The binder discussed here, an antibody Fv, covered a surface of a bacterial Clan AA aspartic protease made of a loop, a pair of strands and the turn between them. Charged side chains lay toward one side of this patch and hydrophobic ones toward the other. All structures and all gains or losses in binding came from computation, not experiment.

Target sequence: MANKKANINLALDTGATATVISAKRLERLGYDLKNPEDEIYITTGSGLVFVPKVKIEKLTALGNTKENFLVVAHDLPPTVSVDGVLGLDFMRGHVLTVDFIQGFIELQ

Starting design: VH: QVQLQESGPGLVAPSQSLSITCTVSGFSLTKRAINWVRQPPGKGLEWLGMIFSDGSTYYNSALKSRLSISKDNSKSQVFLKMNSLHTDDTARYYCARPWRSSLAYWGQGTTVTVSS VL: DIVLTQSPASLSASVGETVTITCRASGNLDNLLAWYQQKQGKSPQLLVYYASNLDDGVPSRFSGSGSGTQYSLKINSLQPDDFGSYYCQHMGKKITFGGGTKLEIK

This is the structural model for those sequences.
């Protein structure tokens, strides 16, 4: 098992219950999306989709690190500029500060 | 190693009931759905139904009155029951695990012949 | 309920030829369409998911395309191992398969 690191761009989304990372980025890091740790299913107007959840060894964001952290692996359109969404599951147990005057975001 | 294996009765008389077991390994039924698909000899694939990880089910509407899908998570087994068999129910029966909007893992299938 | 109409029902071709199989849907699938290969006496095997993504280990001579209600599977430079049956599939509340295409050696 190889240790791989990547810098990824996640949009902060306090409306998302789960952290989502690009399926392509996770595959390049060697995660097996075909036999994931867990999955969820989504009923859409166009059909049913089974979305994998994979366990990340370490995820660091906003100065905080979560180990063995479960993320949703989602297929993003090629025109999307971010690699995913940082959701409430990462923020739980912390204080989120959004300062619109000074222009910063902190997670303490 | 994801594996699915079907086992069934082989030969069944018309008007009786069919029971087929899908035994799975390499994953937990508490975390994955299982589908049933059949194929009559020389014909195409027909979806029968699905059981989700939480135990809820969807069925082929044309067959719903005769079908029941259940599971035993601790034994890693999914069960298909079909009542009031006809000779048209002669087919190879498969269980399969979904991935995305597709069925990525299939068992080898078991043949059931409905004949007097 | 979605209906998938697959054509042709059967097709004869020679090794080295290129063939195209089509799948027409009764409603918009939003690319939630899969293709399967089934060799005689074997279980179906996934070739393509989301209309155009090749499953792991599928040779690049296979390609899926289409959108909306019209989808195609193209097989370039047929090999002997490619003969068999092909099915399209959509997963809504119910799973629907096309009627199949039997690809035979000429």
């Amino acid at each position: 098992m190889a240790n791989k690191k990547a810098n990824i761009n996640l949009a902060l989304d306090t409306g998302a219950t789960a952290t989502v990372i690009s399926a392509k980025r996770l595959e390049r890091l060697g995660y097996d999306l075909k036999n994931p740790e867990d999955e969820i299913y989504i009923t859409t107007g166009s059909g049913l989709v089974f979305v994998p959840k994979v366990k990340i060894e370490k995820l660091t964001a906003l100065g905080n690190t979560k180990e063995n952290f479960l993320v949703v692996a989602h297929d993003l359109p090629p025109t999307v500029s971010v690699d995913g969404v940082l959701g409430l599951d990462f923020m739980r147990g912390h204080v989120l500060t959004v300062d619109f005057i000074q222009g910063f975001i902190e997670l303490q | 190693q994801v594996q699915l294996q079907e086992s069934g009765p082989g030969l069944v008389a018309p008007s009786q009931s069919l029971s087929i077991t899908c035994t799975v390994s390499g994953f937990s039924l508490t975390k994955r759905a299982i589908n049933w698909v059949r194929q009559p000899p020389g014909k195409g694939l027909e979806w029968l139904g699905m059981i989700f990880s939480d135990g809820s089910t969807y069925y082929n509407s044309a067959l719903k009155s005769r079908l029941s899908i259940s599971k035993d998570n601790s034994k890693s087994q999914v069960f298909l029951k079909m009542n009031s068999l006809h000779t048209d129910d002669t087919a190879r029966y498969y269980c399969a695990r979904p991935w995305r909007s597709s069925l990525a893992y299939w068992g080898q299938g078991t043949t059931v012949t409905v004949s007097s | 309920d979605i209906v998938l109409t697959q054509s042709p029902a059967s097709l004869s071709a020679s090794v080295g030829e290129t063939v195209t199989i089509t799948c027409r849907a009764s409603g918009n699938l939003d690319n939630l369409l899969a293709w399967y290969q089934q060799k005689q006496g074997k279980s179906p095997q996934l070739l393509v998911y989301y209309a155009s993504n090749l499953d792991d280990g599928v040779p690049s001579r296979f390609s899926g395309s289409g959108s909306g209600t019209q989808y195609s599977l193209k097989i370039n430079s047929l090999q002997p191992d490619d003969f068999g049956s092909y099915y399209c599939q959509h997963m809504g509340k119910k799973i629907t398969f096309g009627g199949g295409t039997k690809l035979e050696i000429k």

Binder residues carry H: for the heavy chain or L: for the light chain, and target residues have no prefix. Numbering is sequential along each chain. At the start, H:A33, H:M50, H:F52, H:P98 and L:M91 surrounded the target's F50, while CDR-H3 reached across to K34.

The first mutant was L:L32Y, at a CDR-L1 leucine that rested against S46, G47 and V49. The predicted effect was neutral, so the starting design remained the current lead. Tyrosine kept only the V49 contact. Elsewhere H:W99 gained packing against L33, while the H:K31 salt bridge and the H:S101 hydrogen bond disappeared. The ring apparently fitted without offering any net advantage.

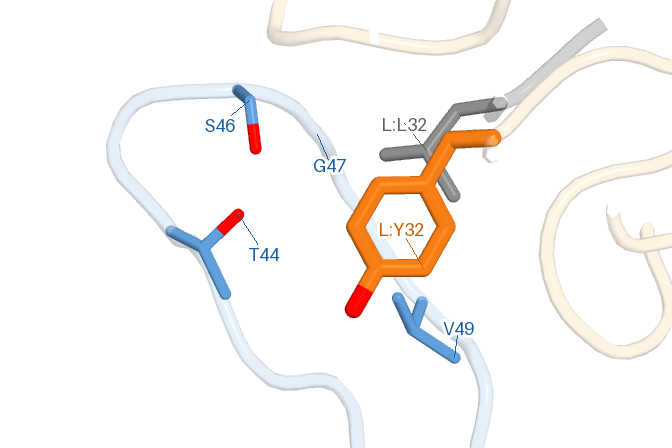
L:L32Y beside T44, S46, G47 and V49, with the old side chain gray, the new one orange and target residues blue. These views use one predicted model apiece and draw its polar contacts as dashes; the text goes by what most predictions agree on, which may be fewer bonds.

H:A104L enlarged a CDR-H3 alanine that only grazed K34. Its predicted effect was positive, and this mutant became the current lead. Leucine packed against K34, L:D56 gained a salt bridge to that lysine, and the H:G26 backbone bonded to N35, although H:Y105 lost a hydrogen bond. Lysine has a long hydrocarbon stem beneath its charge, and covering that stem probably explains the gain.

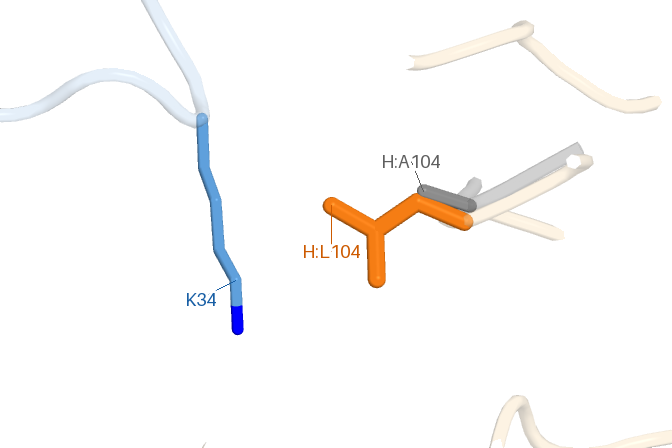
H:A104L and the target's K34.

Next came H:R97Y+H:W99Q+L:G92V. H:R97 had hydrogen-bonded to N35 and the K34 backbone, H:W99 had bonded to the L33 backbone and leaned on K34, and L:G92 had brushed G47 and L48. The predicted effect was strongly negative, and the mutant was dropped. No reliable bound arrangement emerged. Disrupting the hold on the L33–N35 loop is a plausible cause, but the mutations cannot be judged separately.

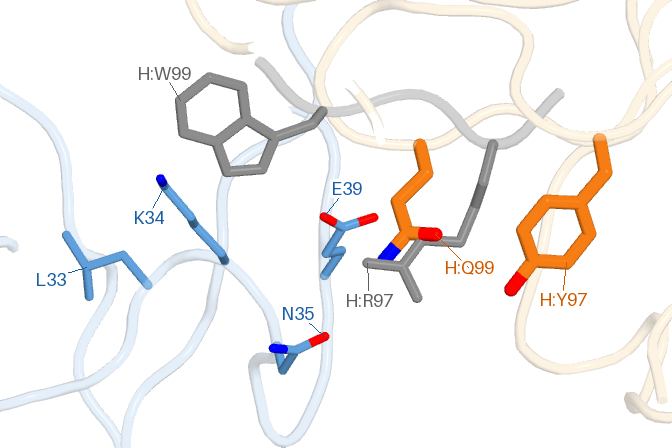
H:W99Q and H:R97Y with L33, K34, N35 and E39.

H:Y105F removed the hydroxyl from a CDR-H3 tyrosine that, in the current lead, scarcely reached K34. Predicted binding was essentially unchanged, and tyrosine stayed. Phenylalanine packed against K34, which suggests that either ring could serve and that the hydroxyl mattered little.

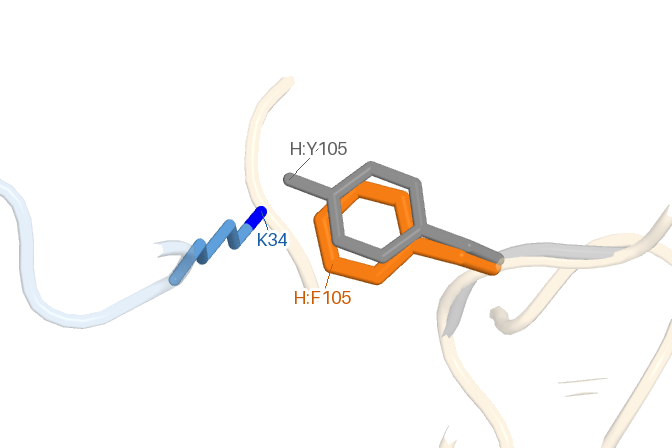
H:Y105F next to K34.

In H:S101N, asparagine replaced a CDR-H3 serine that hydrogen-bonded to the L48 backbone. Here the predicted effect was negligible, and the mutation was not kept. Asparagine made only glancing contact with L48 and V49, so the serine's bond was probably dispensable.

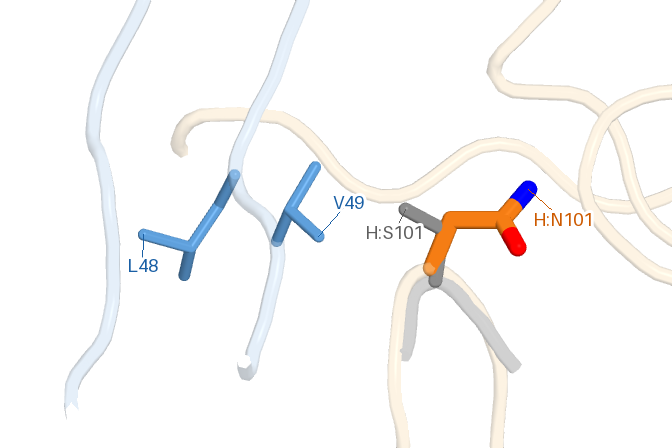
H:S101N with L48 and V49.

H:R100Y exchanged a CDR-H3 arginine that paired its backbone with that of F50 and formed a salt bridge with D75. The predicted effect proved positive, making this the current lead. Tyrosine preserved the backbone pairing, packed against V49, V51 and P52, and hydrogen-bonded to the A73 backbone. The salt bridge went, as did the packing of L:Y50 against D75. Exposed ion pairs compete with water, and a ring that covered hydrophobic surface while placing its hydroxyl was likely worth more.

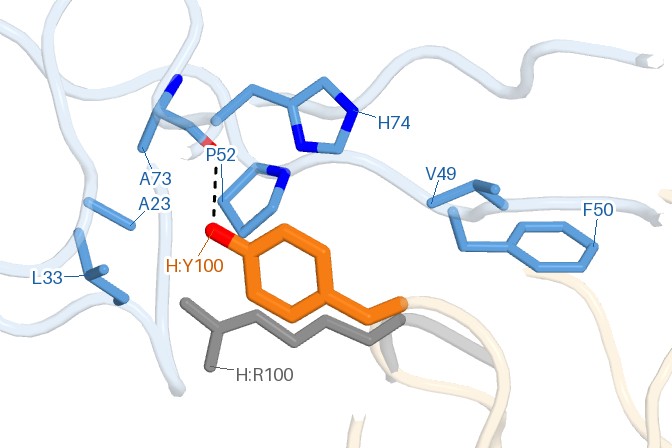
H:R100Y amid A23, L33, V49, F50, P52, A73 and H74.

H:W99Y+H:Y100L+H:S101V rewrote a stretch of CDR-H3: the tryptophan on L33 and K34, the tyrosine just introduced, and the serine bonded to L48. Together they had a negative predicted effect and were set aside. H:Y99 still packed against L33 and K34 but traded its backbone partner for E27, and H:V101 rested on V49. H:L100 kept the F50 pairing and the V51 contact while losing V49, P52 and A73. That poorer coverage may have contributed, though the other mutations could share the blame.

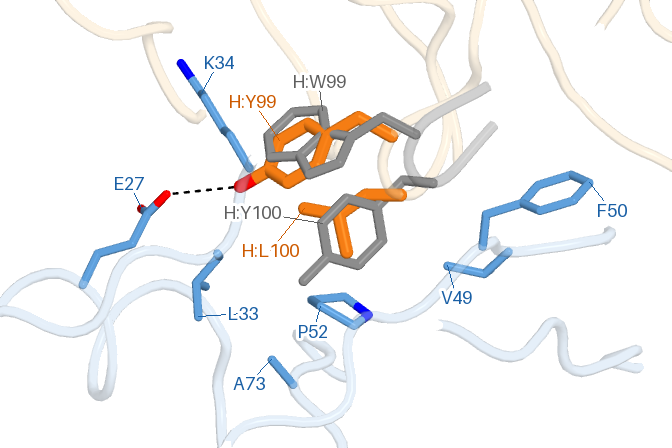
H:Y100L and H:W99Y with E27, L33, K34, V49, F50, P52 and A73.

H:R32F+H:S101N+L:D30G involved both chains. H:R32 in CDR-H1 had packed against P36 and E39 and bonded to the P36 backbone, H:S101 had bonded to L48, and L:D30 in CDR-L1 had touched and hydrogen-bonded to S46. The combination's predicted effect was positive, and all its mutations passed into the current lead. H:F32 lay across P36, D38 and E39, and the neighbouring H:A33 gained a backbone hydrogen bond to E39. H:N101 and L:G30 hardly met the target. A flat ring can suit proline and the carbon stems of acidic residues, but H:R32F was never tested alone, so the credit belongs to the set.

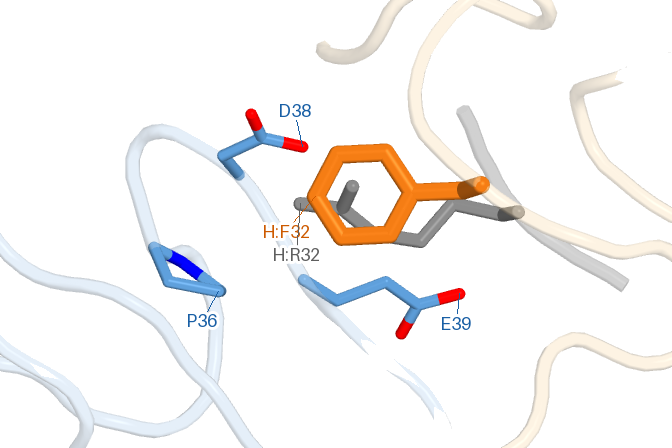
H:R32F against P36, D38 and E39.

The following mutant, H:P98F+L:G30S+L:L32T, altered the CDR-H3 proline on F50, the glycine skimming S46 and the leucine on S46, G47 and V49. A large negative effect was predicted, and the current lead stood. H:F98 still met F50 and L:S30 stayed marginal, but L:T32 had no stable contact. H:A33 lost its packing on F50, and H:Y100 lost both V49 and its F50 backbone pairing. New hydrogen bonds from H:N101 and L:G92 evidently did not compensate for the disturbance around F50.

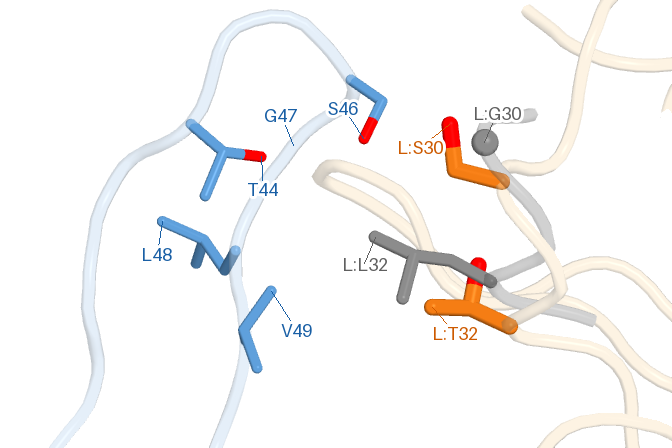
L:L32T and L:G30S with T44, S46, G47, L48 and V49.

H:G26T added a side chain to a CDR-H1 glycine that lightly touched N35. The predicted effect was about nil, and glycine was retained. Threonine found no lasting partner, and H:V2 lost its contact with N35, suggesting that this edge contributed little.

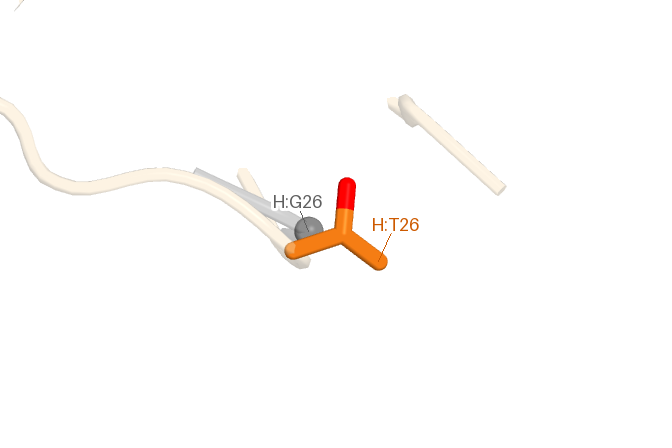
H:G26T, with no target residue near enough to be drawn.

H:K31S+L:L29I+L:K94G replaced a CDR-H1 lysine that packed against and salt-bridged D38, a CDR-L1 leucine just reaching S46, and a CDR-L3 lysine with no consistent target contact. Overall, the predicted effect was neutral, so none was adopted. H:S31 still packed against D38, while the light-chain positions remained peripheral. The lost salt bridge appeared to be inessential.

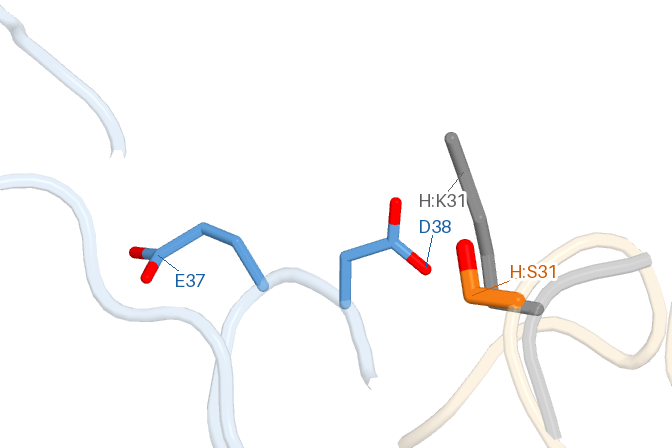
H:K31S near E37 and D38.

L:L29I was then tried alone, at the same leucine on the fringe of S46. Again no appreciable effect was predicted, and the current lead was unchanged. Isoleucine was just as loosely engaged, as might be expected when one isomer replaces another at the margin of an interface.

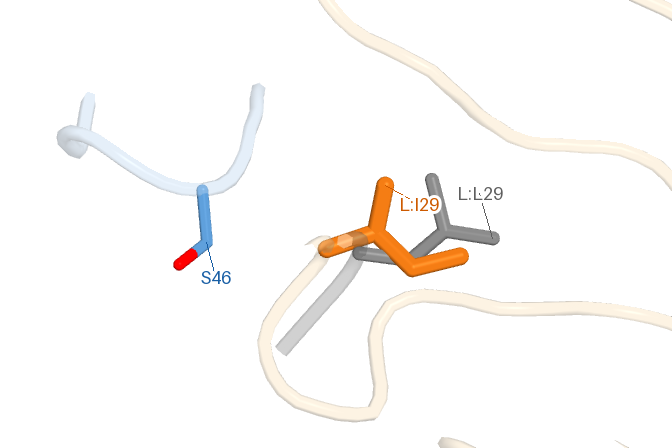
L:L29I and the target's S46.

In H:R97D+H:L104D+L:L32H, the outgoing residues were the arginine bonded to the K34 backbone, the leucine against K34, and the leucine over S46, G47 and V49. The predicted effect was sharply negative, and the mutant was discarded. The complex could not be modelled with confidence. Aspartates near a lysine might seem attractive, but they probably could not replace the arginine's hydrogen bond or the leucine's hydrophobic cover. The histidine's share is unknown.

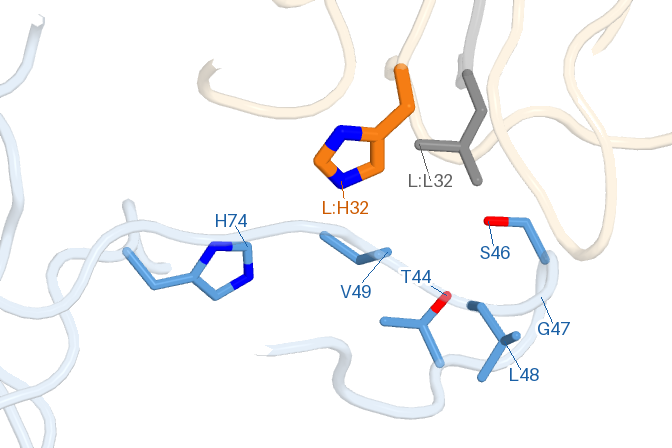
L:L32H with T44, S46, G47, L48, V49 and H74.

H:Y100A truncated the tyrosine that paired with F50, covered V49, V51 and P52, and bonded to A73. Its predicted effect was negative, so tyrosine remained. Alanine kept only the backbone pairing, and the H:A33 bond to E39 and the H:W99 packing on L33 also vanished, although H:G26 and H:R97 gained bonds to N35. This single mutation indicated that the tyrosine side chain itself mattered.

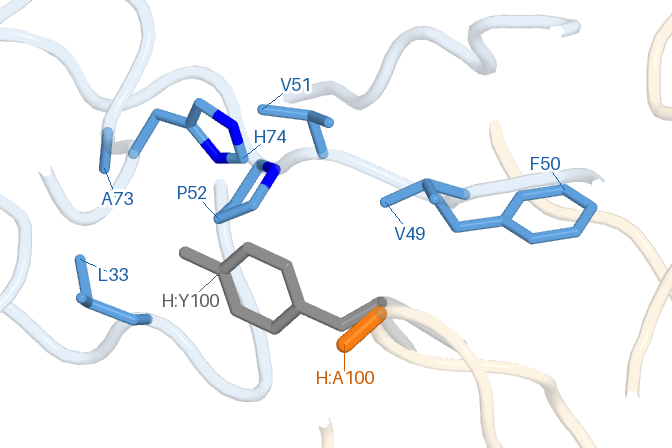
H:Y100A with L33, V49, F50, V51, P52, A73 and H74.

H:Y100R put the original arginine back in place of that same tyrosine on V49, V51 and P52. The predicted effect was negative by a wide margin, and the reversion was rejected. No dependable binding geometry was found. The direction agreed with a preference for tyrosine, but the contacts do not explain the severity, since earlier designs had accommodated arginine.

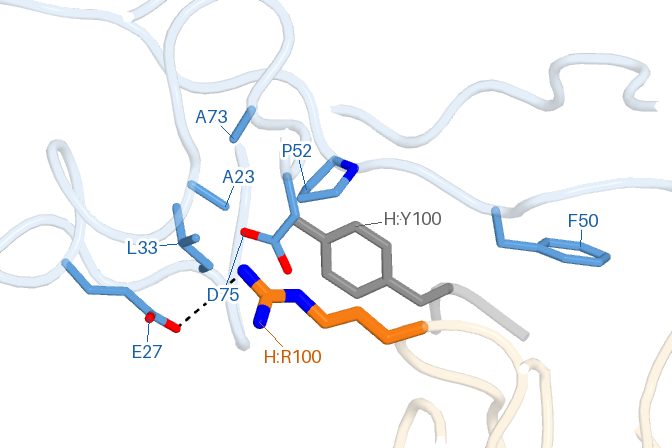
H:Y100R with A23, E27, L33, F50, P52, A73 and D75.

The best design overall therefore carried H:R32F+H:R100Y+H:S101N+H:A104L+L:D30G. It was predicted to bind far better than the start, with a confidently modelled interface.

Final design: VH: QVQLQESGPGLVAPSQSLSITCTVSGFSLTKFAINWVRQPPGKGLEWLGMIFSDGSTYYNSALKSRLSISKDNSKSQVFLKMNSLHTDDTARYYCARPWYNSLLYWGQGTTVTVSS VL: DIVLTQSPASLSASVGETVTITCRASGNLGNLLAWYQQKQGKSPQLLVYYASNLDDGVPSRFSGSGSGTQYSLKINSLQPDDFGSYYCQHMGKKITFGGGTKLEIK

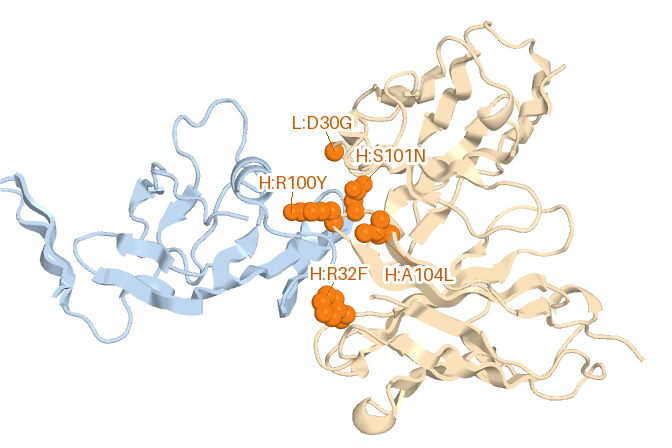
The whole final complex, with the target pale blue, the binder pale orange and side chains that differ from the start as orange spheres.

On this target, the predictions favor hydrophobic cover anchored by hydrogen bonds to the target's backbone. The clearest preferences are tyrosine at H:100, over V49, V51 and P52, and leucine at H:104, along the stem of K34. With evidence only from combined mutations, they also favor phenylalanine at H:32, arginine at H:97, tryptophan at H:99, proline at H:98 in the cluster around F50, and a bulky hydrophobic residue at L:32. L:D55 and L:D56 already supply acidic partners for the charge of K34. H:26, H:31, H:101, H:105 and L:29 tolerated some variation.

The predictions argue against alanine or arginine at H:100, and against combinations that disturb the F50 backbone pairing or swap the hydrogen bonding and packing at K34 for extra negative charge.